# Nanobody variants against a sigma-70 family RNA polymerase sigma factor

The target is a sigma-70 family RNA polymerase sigma factor from Actinomycetes.

Target sequence: MTSPATTRVRPSDSDLDAQSPAADLVRVYLNGIGRTALLTAADEVELAKRIEAGLYAQHLLETSKRLSAAKKKDLAILVRDGQAARQHLLEANLRLVVSLAKRYTGRGMPLLDLIQEGNLGLIRAMEKFDYTKGFKFSTYATWWIRQAITRGMADQSRT

Starting nanobody, numbered sequentially along the chain: DVQLVESGGGLVQAGGSLRLSCAASGFTLSDNVVMWGRQAPGKGREWVSDIIEDLDDAYYASSVKGRFTISRDNAKNTLYLQMNNLKPEDTALYYCVKMEPHGGTPVTVWGQGTQVTVSS

A model of the two together, with the target as the first chain:
Amino acid sequence: MTSPATTRVRPSDSDLDAQSPAADLVRVYLNGIGRTALLTAADEVELAKRIEAGLYAQHLLETSKRLSAAKKKDLAILVRDGQAARQHLLEANLRLVVSLAKRYTGRGMPLLDLIQEGNLGLIRAMEKFDYTKGFKFSTYATWWIRQAITRGMADQSRT
Amino acid sequence: DVQLVESGGGLVQAGGSLRLSCAASGFTLSDNVVMWGRQAPGKGREWVSDIIEDLDDAYYASSVKGRFTISRDNAKNTLYLQMNNLKPEDTALYYCVKMEPHGGTPVTVWGQGTQVTVSS
């Protein structure tokens, strides 16, 4: 259902209640994400192209039967580069995820869990973004992030 | 019930200013993705600007950066576009654009538009 690439998020079991050591760790995370420079539209296009190339290279590695060792190496380089580009796009948009997630606090899901649901939405946005339509990535991603957060809250509360 | 109503367009001399408004009804502006787009005569649609309030961050097409300013008044549920130093190239129908779900992905929905005409 959801991609298994996301590990369970309970490494901190943190909350944002004042005066806890867990709140200090969340504060450090929030401060750290502000250090990645915001992307220009041209940066977004370059990152999107590298992500697409890496995904296609991975597809070829998984489905092609006649790949020389040299071609496998070249495709692996493209996969790694696409993964680096994906990480960069994610990091540059973590402020957006946090800002949107803050709107949903107080409804039974801790902020860090909301951020992780939002990160899944950001990942979907990165996969679906069509840079040729001229919209800024962050505008497109806002829709996916909100969708992922609200779905995550609904799934958690059903039962 | 869901509506986007653009206003504030008109005829203005080059170098002039206009302020566009987009009044939203039937939904909360800050809970939705809404932005400014435009369509010049004989050309395709182009985005102009958007804002993410919680980041104090705004994006502009390169052709309008430094001249246009987007803002939002959540109490009035209204999005604004302040357009300064207008050029004939800015002549277009200006729209609020909202993202809505369609089959699990978003699509853009464009309002009625407000005409801006910049004479030289």

Every structure and outcome here is computed by a model, and none is measured in the laboratory.

## D50N + P106M

Q: What happens when the starting design takes D50N + P106M, one edit in CDR2 and one in CDR3?

A: The mutant ranks worse, so the start remains the incumbent. There, binder Asp50 hydrogen-bonds to target Thr139, while binder Pro106 rests against the target's aromatic Tyr140, Trp143 and Trp144. Asparagine removes a charge, and methionine replaces a compact ring with a long chain. The model cannot place the mutant reliably, and either edit could be responsible.

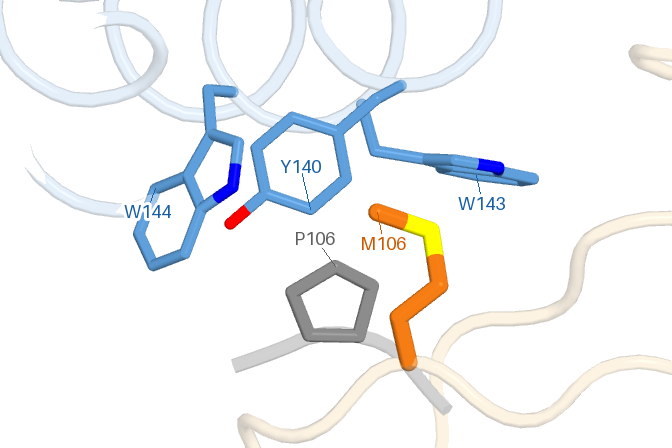
P106M beside target Tyr140, Trp143 and Trp144, with the old side chain in gray, the new one in orange and target residues in blue. In every panel, a dashed line is a polar contact in that particular model; only those that persist from model to model count as bonds in the text.

## M99Y

Q: How does the design fare with M99Y, an aromatic ring in CDR3?

A: Predicted affinity is higher, and this mutant becomes the incumbent. Binder Tyr99 touches the same target residues as methionine did: Thr139, Tyr140 and Trp143. A broad, rigid ring probably fits this aromatic stretch of helix better than a flexible chain. The gain comes even though binder Asp54 loses its contact with target Ser99.

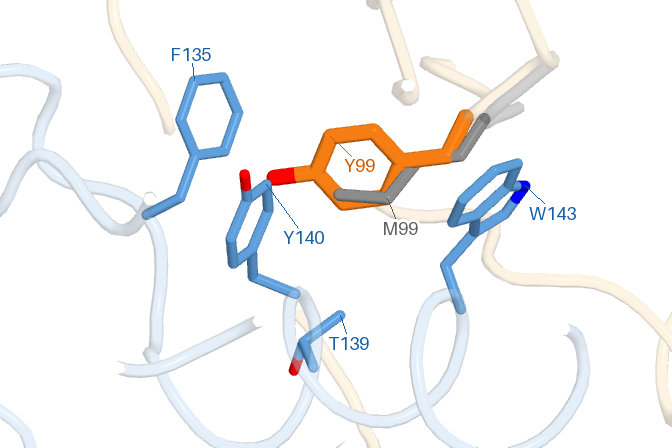
M99Y with target Phe135, Thr139, Tyr140 and Trp143.

## E100D

Q: E100D shortens an acidic CDR3 side chain by one carbon. What follows?

A: The mutant scores far below the incumbent and is dropped. Binder Glu100 only grazes target Trp143, and the aspartate version has no dependable predicted arrangement. The contacts do not explain so large a loss.

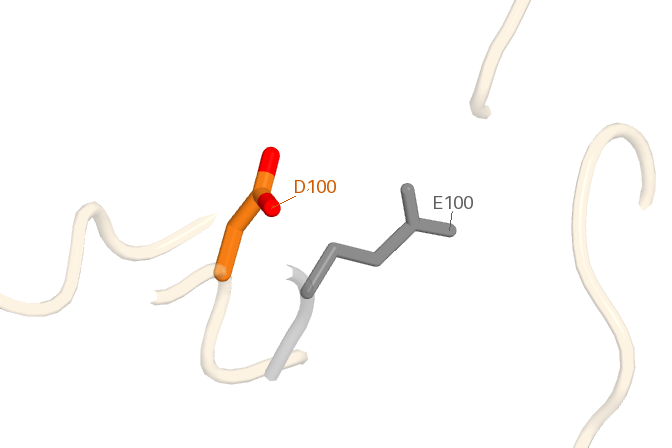
E100D, with no target residue near enough to be drawn.

## V33I + D50P

Q: What about V33I + D50P, which changes CDR1 and CDR2 together?

A: By the model, this mutant is far less likely to bind, and the incumbent stays. Binder Val33 lies against target Thr139, Thr142 and Trp143, where isoleucine would need extra room. Proline at binder position 50 cannot make aspartate's side-chain hydrogen bond to Thr139, and it also constrains the backbone. Both are plausible costs, but the edits come together and the resulting complex is too uncertain to inspect.

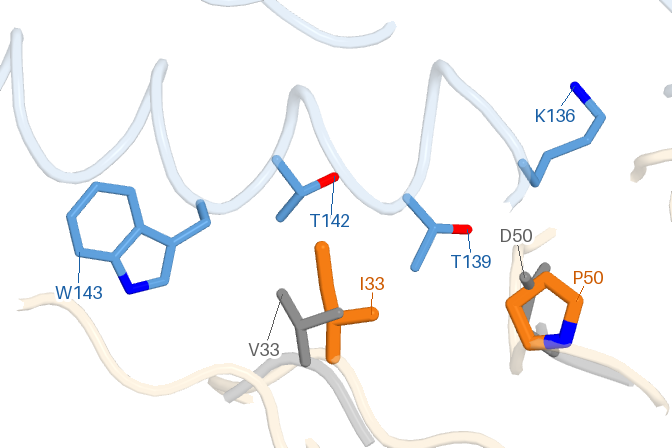
V33I + D50P laid onto the earlier design's pose, with target Lys136, Thr139, Thr142 and Trp143.

## M35Y

Q: Where does M35Y, a methionine-to-tyrosine swap in CDR1, rank?

A: It ranks worse, so binder Met35 is kept. In the incumbent, that methionine contacts Phe135 in a target loop, whereas tyrosine meets target Thr139 instead. The binder's framework Trp47 also loses target Gly134 and Phe135, and binder Tyr59 loses target Lys136. The stiffer, bulkier ring seems to disturb the way several residues sit against this loop.

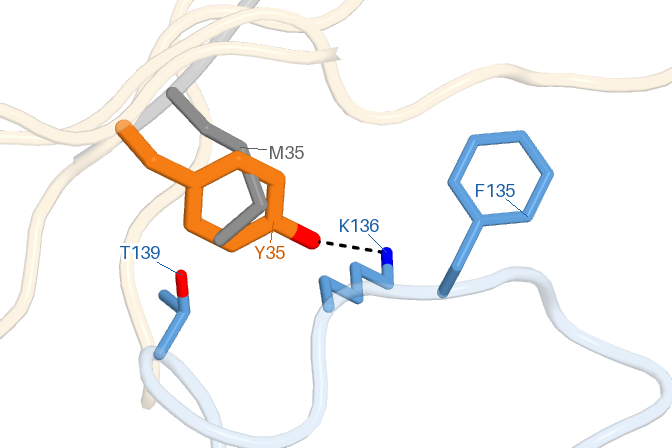
M35Y with target Phe135, Lys136 and Thr139.

## P106M

Q: What does the CDR3 edit P106M do by itself?

A: Predicted affinity is far lower, and the incumbent is unchanged. Binder Pro106 nestles against target Tyr140, Trp143 and Trp144, but with methionine the model finds no convincing complex. The longer side chain may simply lack room among those rings. This edit is therefore harmful without D50N, at least in a binder carrying Tyr99.

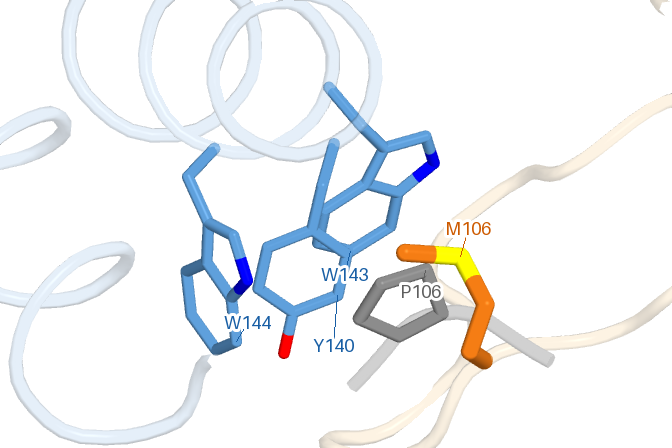
P106M laid onto the earlier design's pose, beside target Tyr140, Trp143 and Trp144.

## I52Y + P101L

Q: Suppose I52Y + P101L enlarges a side chain in each of CDR2 and CDR3. Which way does the ranking go?

A: The pair ranks far worse and is set aside. In the incumbent, binder Ile52 touches target Ser138 and Thr139, and binder Pro101 leans on target Trp143. Tyrosine could crowd the helix, while leucine could loosen a loop that proline holds in shape. The mutant's placement is unreliable, and this pair alone cannot separate the two effects.

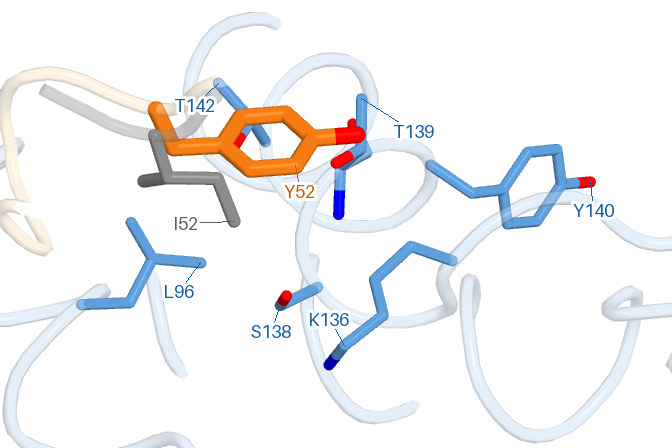
I52Y laid onto the earlier design's pose, with target Leu96, Lys136, Ser138, Thr139, Tyr140 and Thr142.

## P106Y

Q: How does an aromatic side chain do in place of the CDR3 proline, as P106Y?

A: This mutant scores far below the incumbent, which keeps Pro106. Tyrosine might seem a natural partner for the proline's target neighbours Tyr140, Trp143 and Trp144, yet no trustworthy binding geometry emerges. As with methionine, excess bulk is a reasonable inference, since rings can stack only where there is space for them.

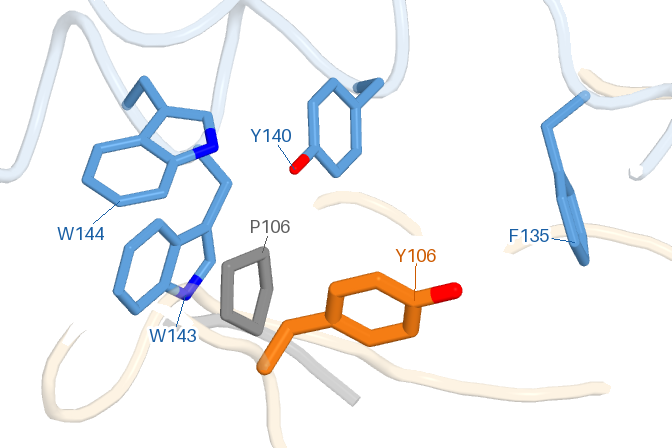
P106Y laid onto the earlier design's pose, with target Phe135, Tyr140, Trp143 and Trp144.

## I52Y

Q: What is the effect of I52Y in CDR2 when binder Pro101 is left alone?

A: The model makes it far less likely to bind, so Ile52 stays. Isoleucine sits against target Ser138 and Thr139, while the tyrosine mutant cannot be positioned with confidence. A long, rigid ring is probably too much so close to the helix. This edit could account for the earlier pair's result, leaving the effect of P101L unknown.

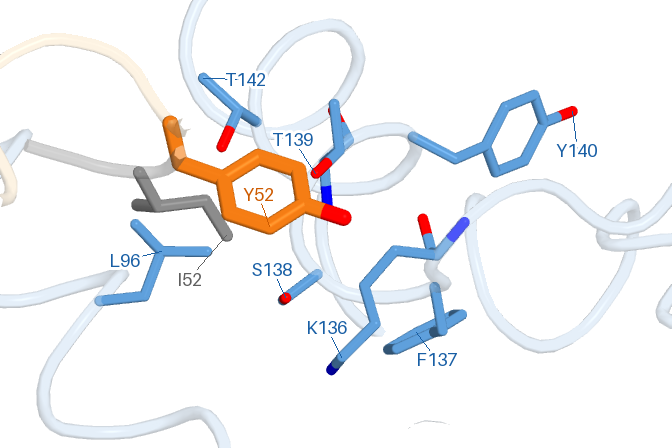
I52Y laid onto the earlier design's pose, among target residues including Leu96, Phe137, Ser138 and Thr139.

## Y99S + T108L

Q: Y99S + T108L shrinks one CDR3 residue and makes another more hydrophobic. What is the net result?

A: Predicted affinity is much lower, and neither edit is kept. Serine could hardly cover the surface that binder Tyr99 meets on target Thr139, Tyr140 and Trp143. Leucine, meanwhile, adds bulk where binder Thr108 touches target Phe135. A cost for losing the ring would agree with M99Y, but the edits are not separated and the mutant's contacts are uncertain.

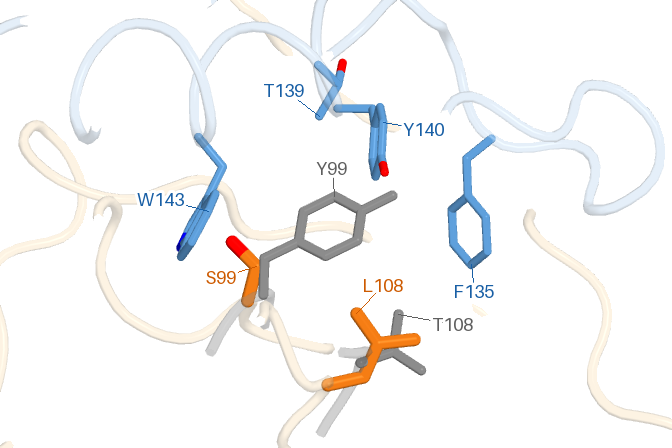
Y99S + T108L laid onto the earlier design's pose, with target Phe135, Thr139, Tyr140 and Trp143.

## D54E

Q: D54E lengthens an acidic CDR2 side chain by one carbon. What follows?

A: The mutant scores above the incumbent and replaces it. Binder Asp54 forms a salt bridge with target Arg103. Glu54 keeps that bridge, adds another to target Arg146, lies along target Ser99, Leu100 and Arg103, and makes a backbone hydrogen bond with Ser99. Binder Asn32 also gains a backbone hydrogen bond with Arg146. The extra reach appears to let the same negative charge engage both arginines.

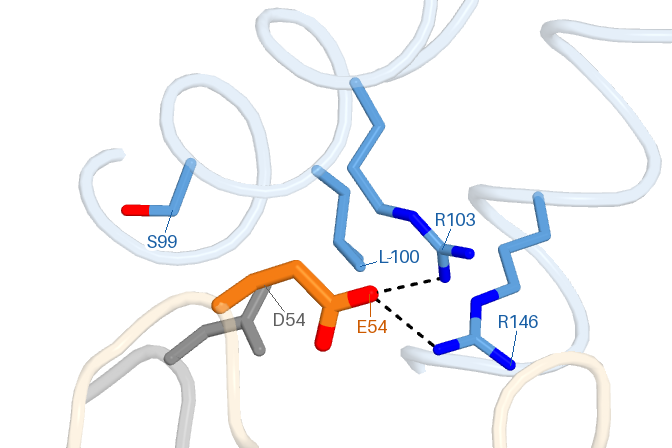
D54E with target Ser99, Leu100, Arg103 and Arg146.

## D56G

Q: What comes of D56G, which removes a nearby CDR2 side chain altogether?

A: The ranking is about the same, and the incumbent keeps Asp56. Neither aspartate nor glycine makes a lasting contact with the target, which may explain the tolerance. Binder Asp31 loses its backbone hydrogen bond with target Arg146, at no clear overall cost.

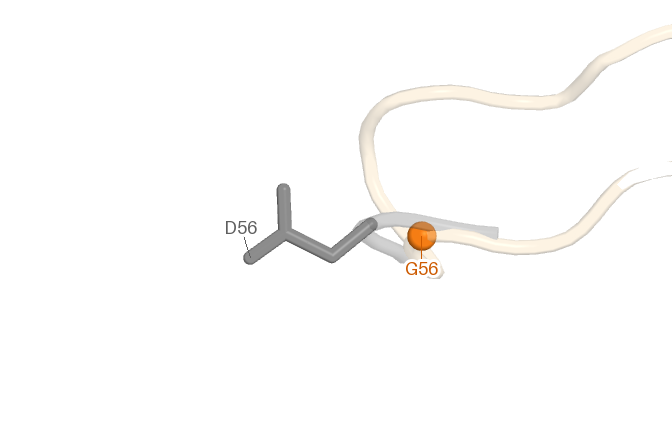
D56G, with no target residue close enough to be shown.

## D57A + T105E

Q: D57A + T105E takes an acid out of CDR2 and puts one into CDR3. How does it compare?

A: It ranks better, and both edits pass into the new incumbent. Binder Asp57 only brushes target Leu38, and alanine has no consistent contact. Binder Glu105 keeps threonine's contacts with target Lys128 and Trp144 and adds a salt bridge to that lysine. The bridge is a tempting explanation, but the gain belongs to the pair, because neither edit is made alone.

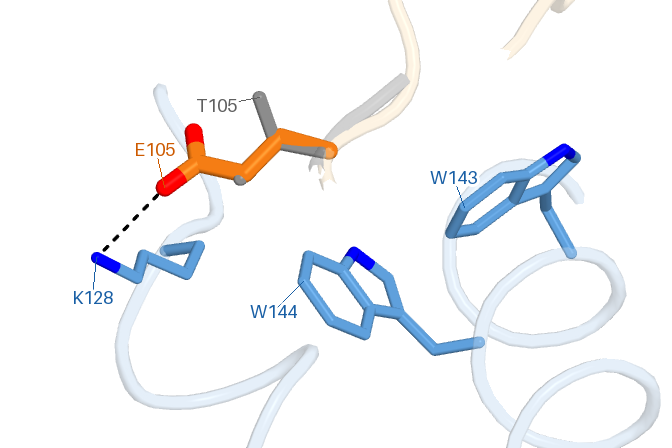
T105E with target Lys128, Trp143 and Trp144.

## E105K

Q: What if E105K reverses that new CDR3 charge?

A: Predicted affinity is essentially unchanged, and Glu105 stays. Binder Lys105 still touches target Trp144 but loses both the contact and the salt bridge with target Lys128. The bridge therefore seems to contribute little. The preceding gain might owe something to D57A, or to having a longer side chain against Trp144.

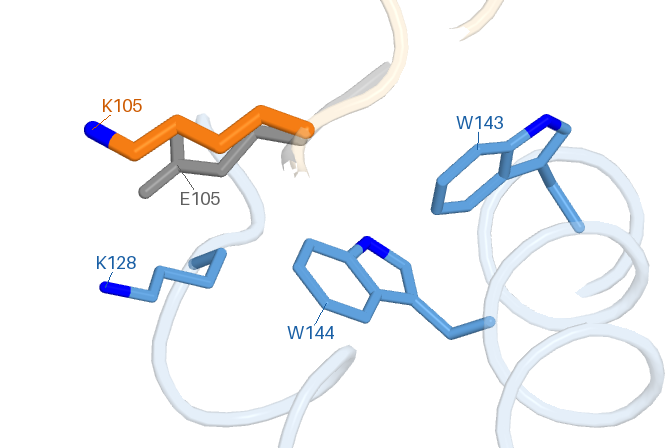
E105K with target Lys128, Trp143 and Trp144.

## D50T

Q: How does the binder respond to D50T, a small neutral replacement in CDR2?

A: It is far less likely to bind, by the model, so Asp50 is retained. Threonine still touches target Thr139, but the hydrogen bond is gone despite its own hydroxyl group. This single edit suggests that aspartate's carboxylate, through its geometry or charge, supplies something that simple contact cannot.

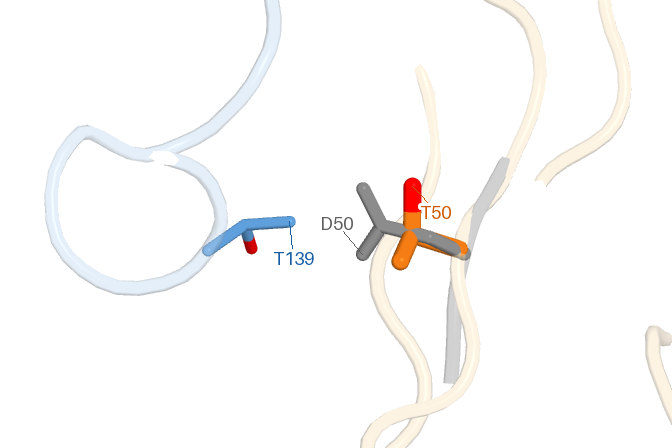
D50T beside target Thr139, with the old binder laid onto the new pose.

## E105Y

Q: Where does E105Y land, with an aromatic ring replacing the CDR3 acid?

A: It scores about level with the incumbent and is not carried forward. Binder Tyr105 lies against target Lys128 and Trp144, with a hydrogen bond to the lysine replacing the salt bridge. Glutamate, lysine and tyrosine all reach Trp144 and rank alike, so charge appears to matter little here.

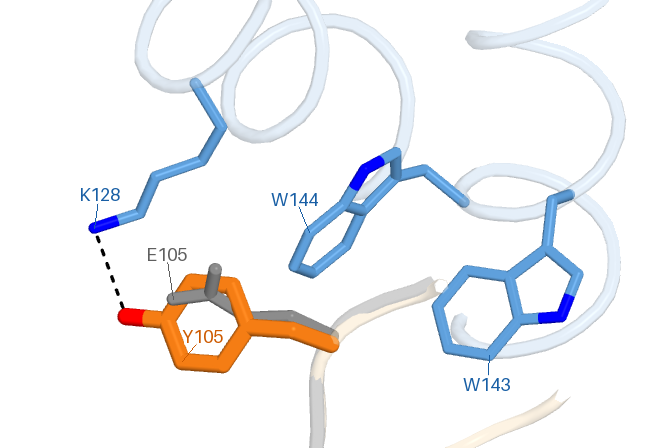
E105Y with target Lys128, Trp143 and Trp144.

## P106A

Q: What does P106A do, leaving only a methyl side chain at this CDR3 position?

A: The mutant ranks about the same, and the incumbent stands. Binder Ala106 keeps contact with target Tyr140 and Trp143, although both it and binder Glu105 lose target Trp144. Alanine is tolerated where methionine and tyrosine are not, which suggests that small size matters more than proline's ring.

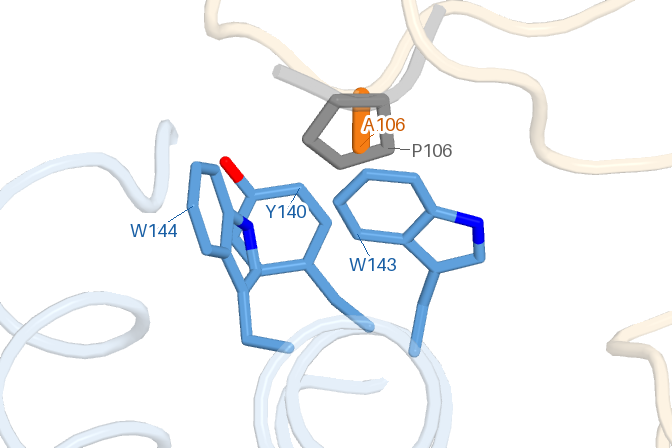
P106A with target Tyr140, Trp143 and Trp144.

## D50K + G104N

Q: What results from D50K + G104N, a charge reversal in CDR2 with an added side chain in CDR3?

A: Predicted affinity is far lower, and the incumbent holds. Lysine removes the carboxylate that hydrogen-bonds to target Thr139. Asparagine adds bulk where binder Gly104 just skims target Trp143 and Trp144. The model settles on no reliable complex. D50T makes the loss of Asp50 a likely contributor, but G104N cannot be judged separately.

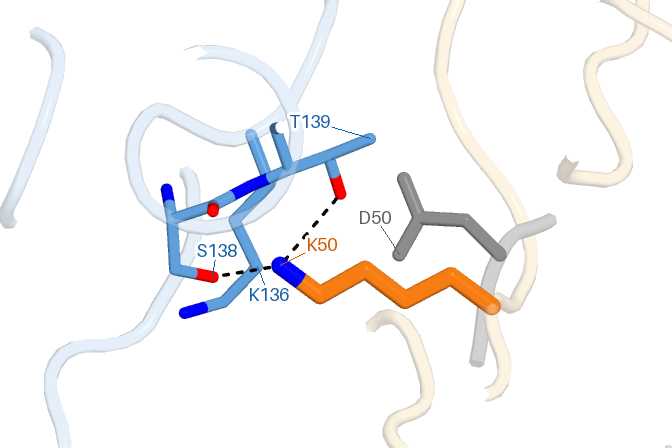
D50K with target Lys136, Ser138 and Thr139.

## M99Y + D54E + D57A + T105E

The best design of the series carries these four edits. It ranks far better than the start, and its predicted interface is moderately confident.

Final sequence: DVQLVESGGGLVQAGGSLRLSCAASGFTLSDNVVMWGRQAPGKGREWVSDIIEELDAAYYASSVKGRFTISRDNAKNTLYLQMNNLKPEDTALYYCVKYEPHGGEPVTVWGQGTQVTVSS

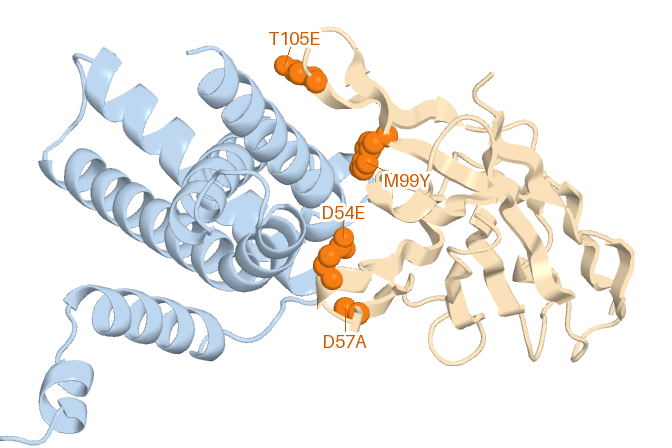
The whole final complex, with the target in pale blue, the binder in pale orange and side chains that differ from the start as orange spheres.

## What this target wants from a binder

Along the target helix bearing Thr139, Tyr140, Trp143 and Trp144, the predictions favor tyrosine at binder position 99, a small residue such as proline or alanine at 106, and aspartate at 50 to hydrogen-bond with Thr139. They also prefer isoleucine to tyrosine at 52.

At target Arg103 and Arg146, they favor an acid long enough to reach both, binder Glu54, accompanied by binder Asp31 and the CDR1 backbone. Against the target loop containing Phe135 and Lys136, they favor flexible binder Met35, which preserves the contacts of binder Trp47 and Tyr59.

Binder position 105 accepts glutamate, lysine or tyrosine, position 56 tolerates glycine, and alanine at 57 is supported only as part of a pair. The predictions argue against bulky side chains at binder position 106, tyrosine at 35 or 52, replacing Asp50, and shortening Glu100, however slight its contact with the target looks.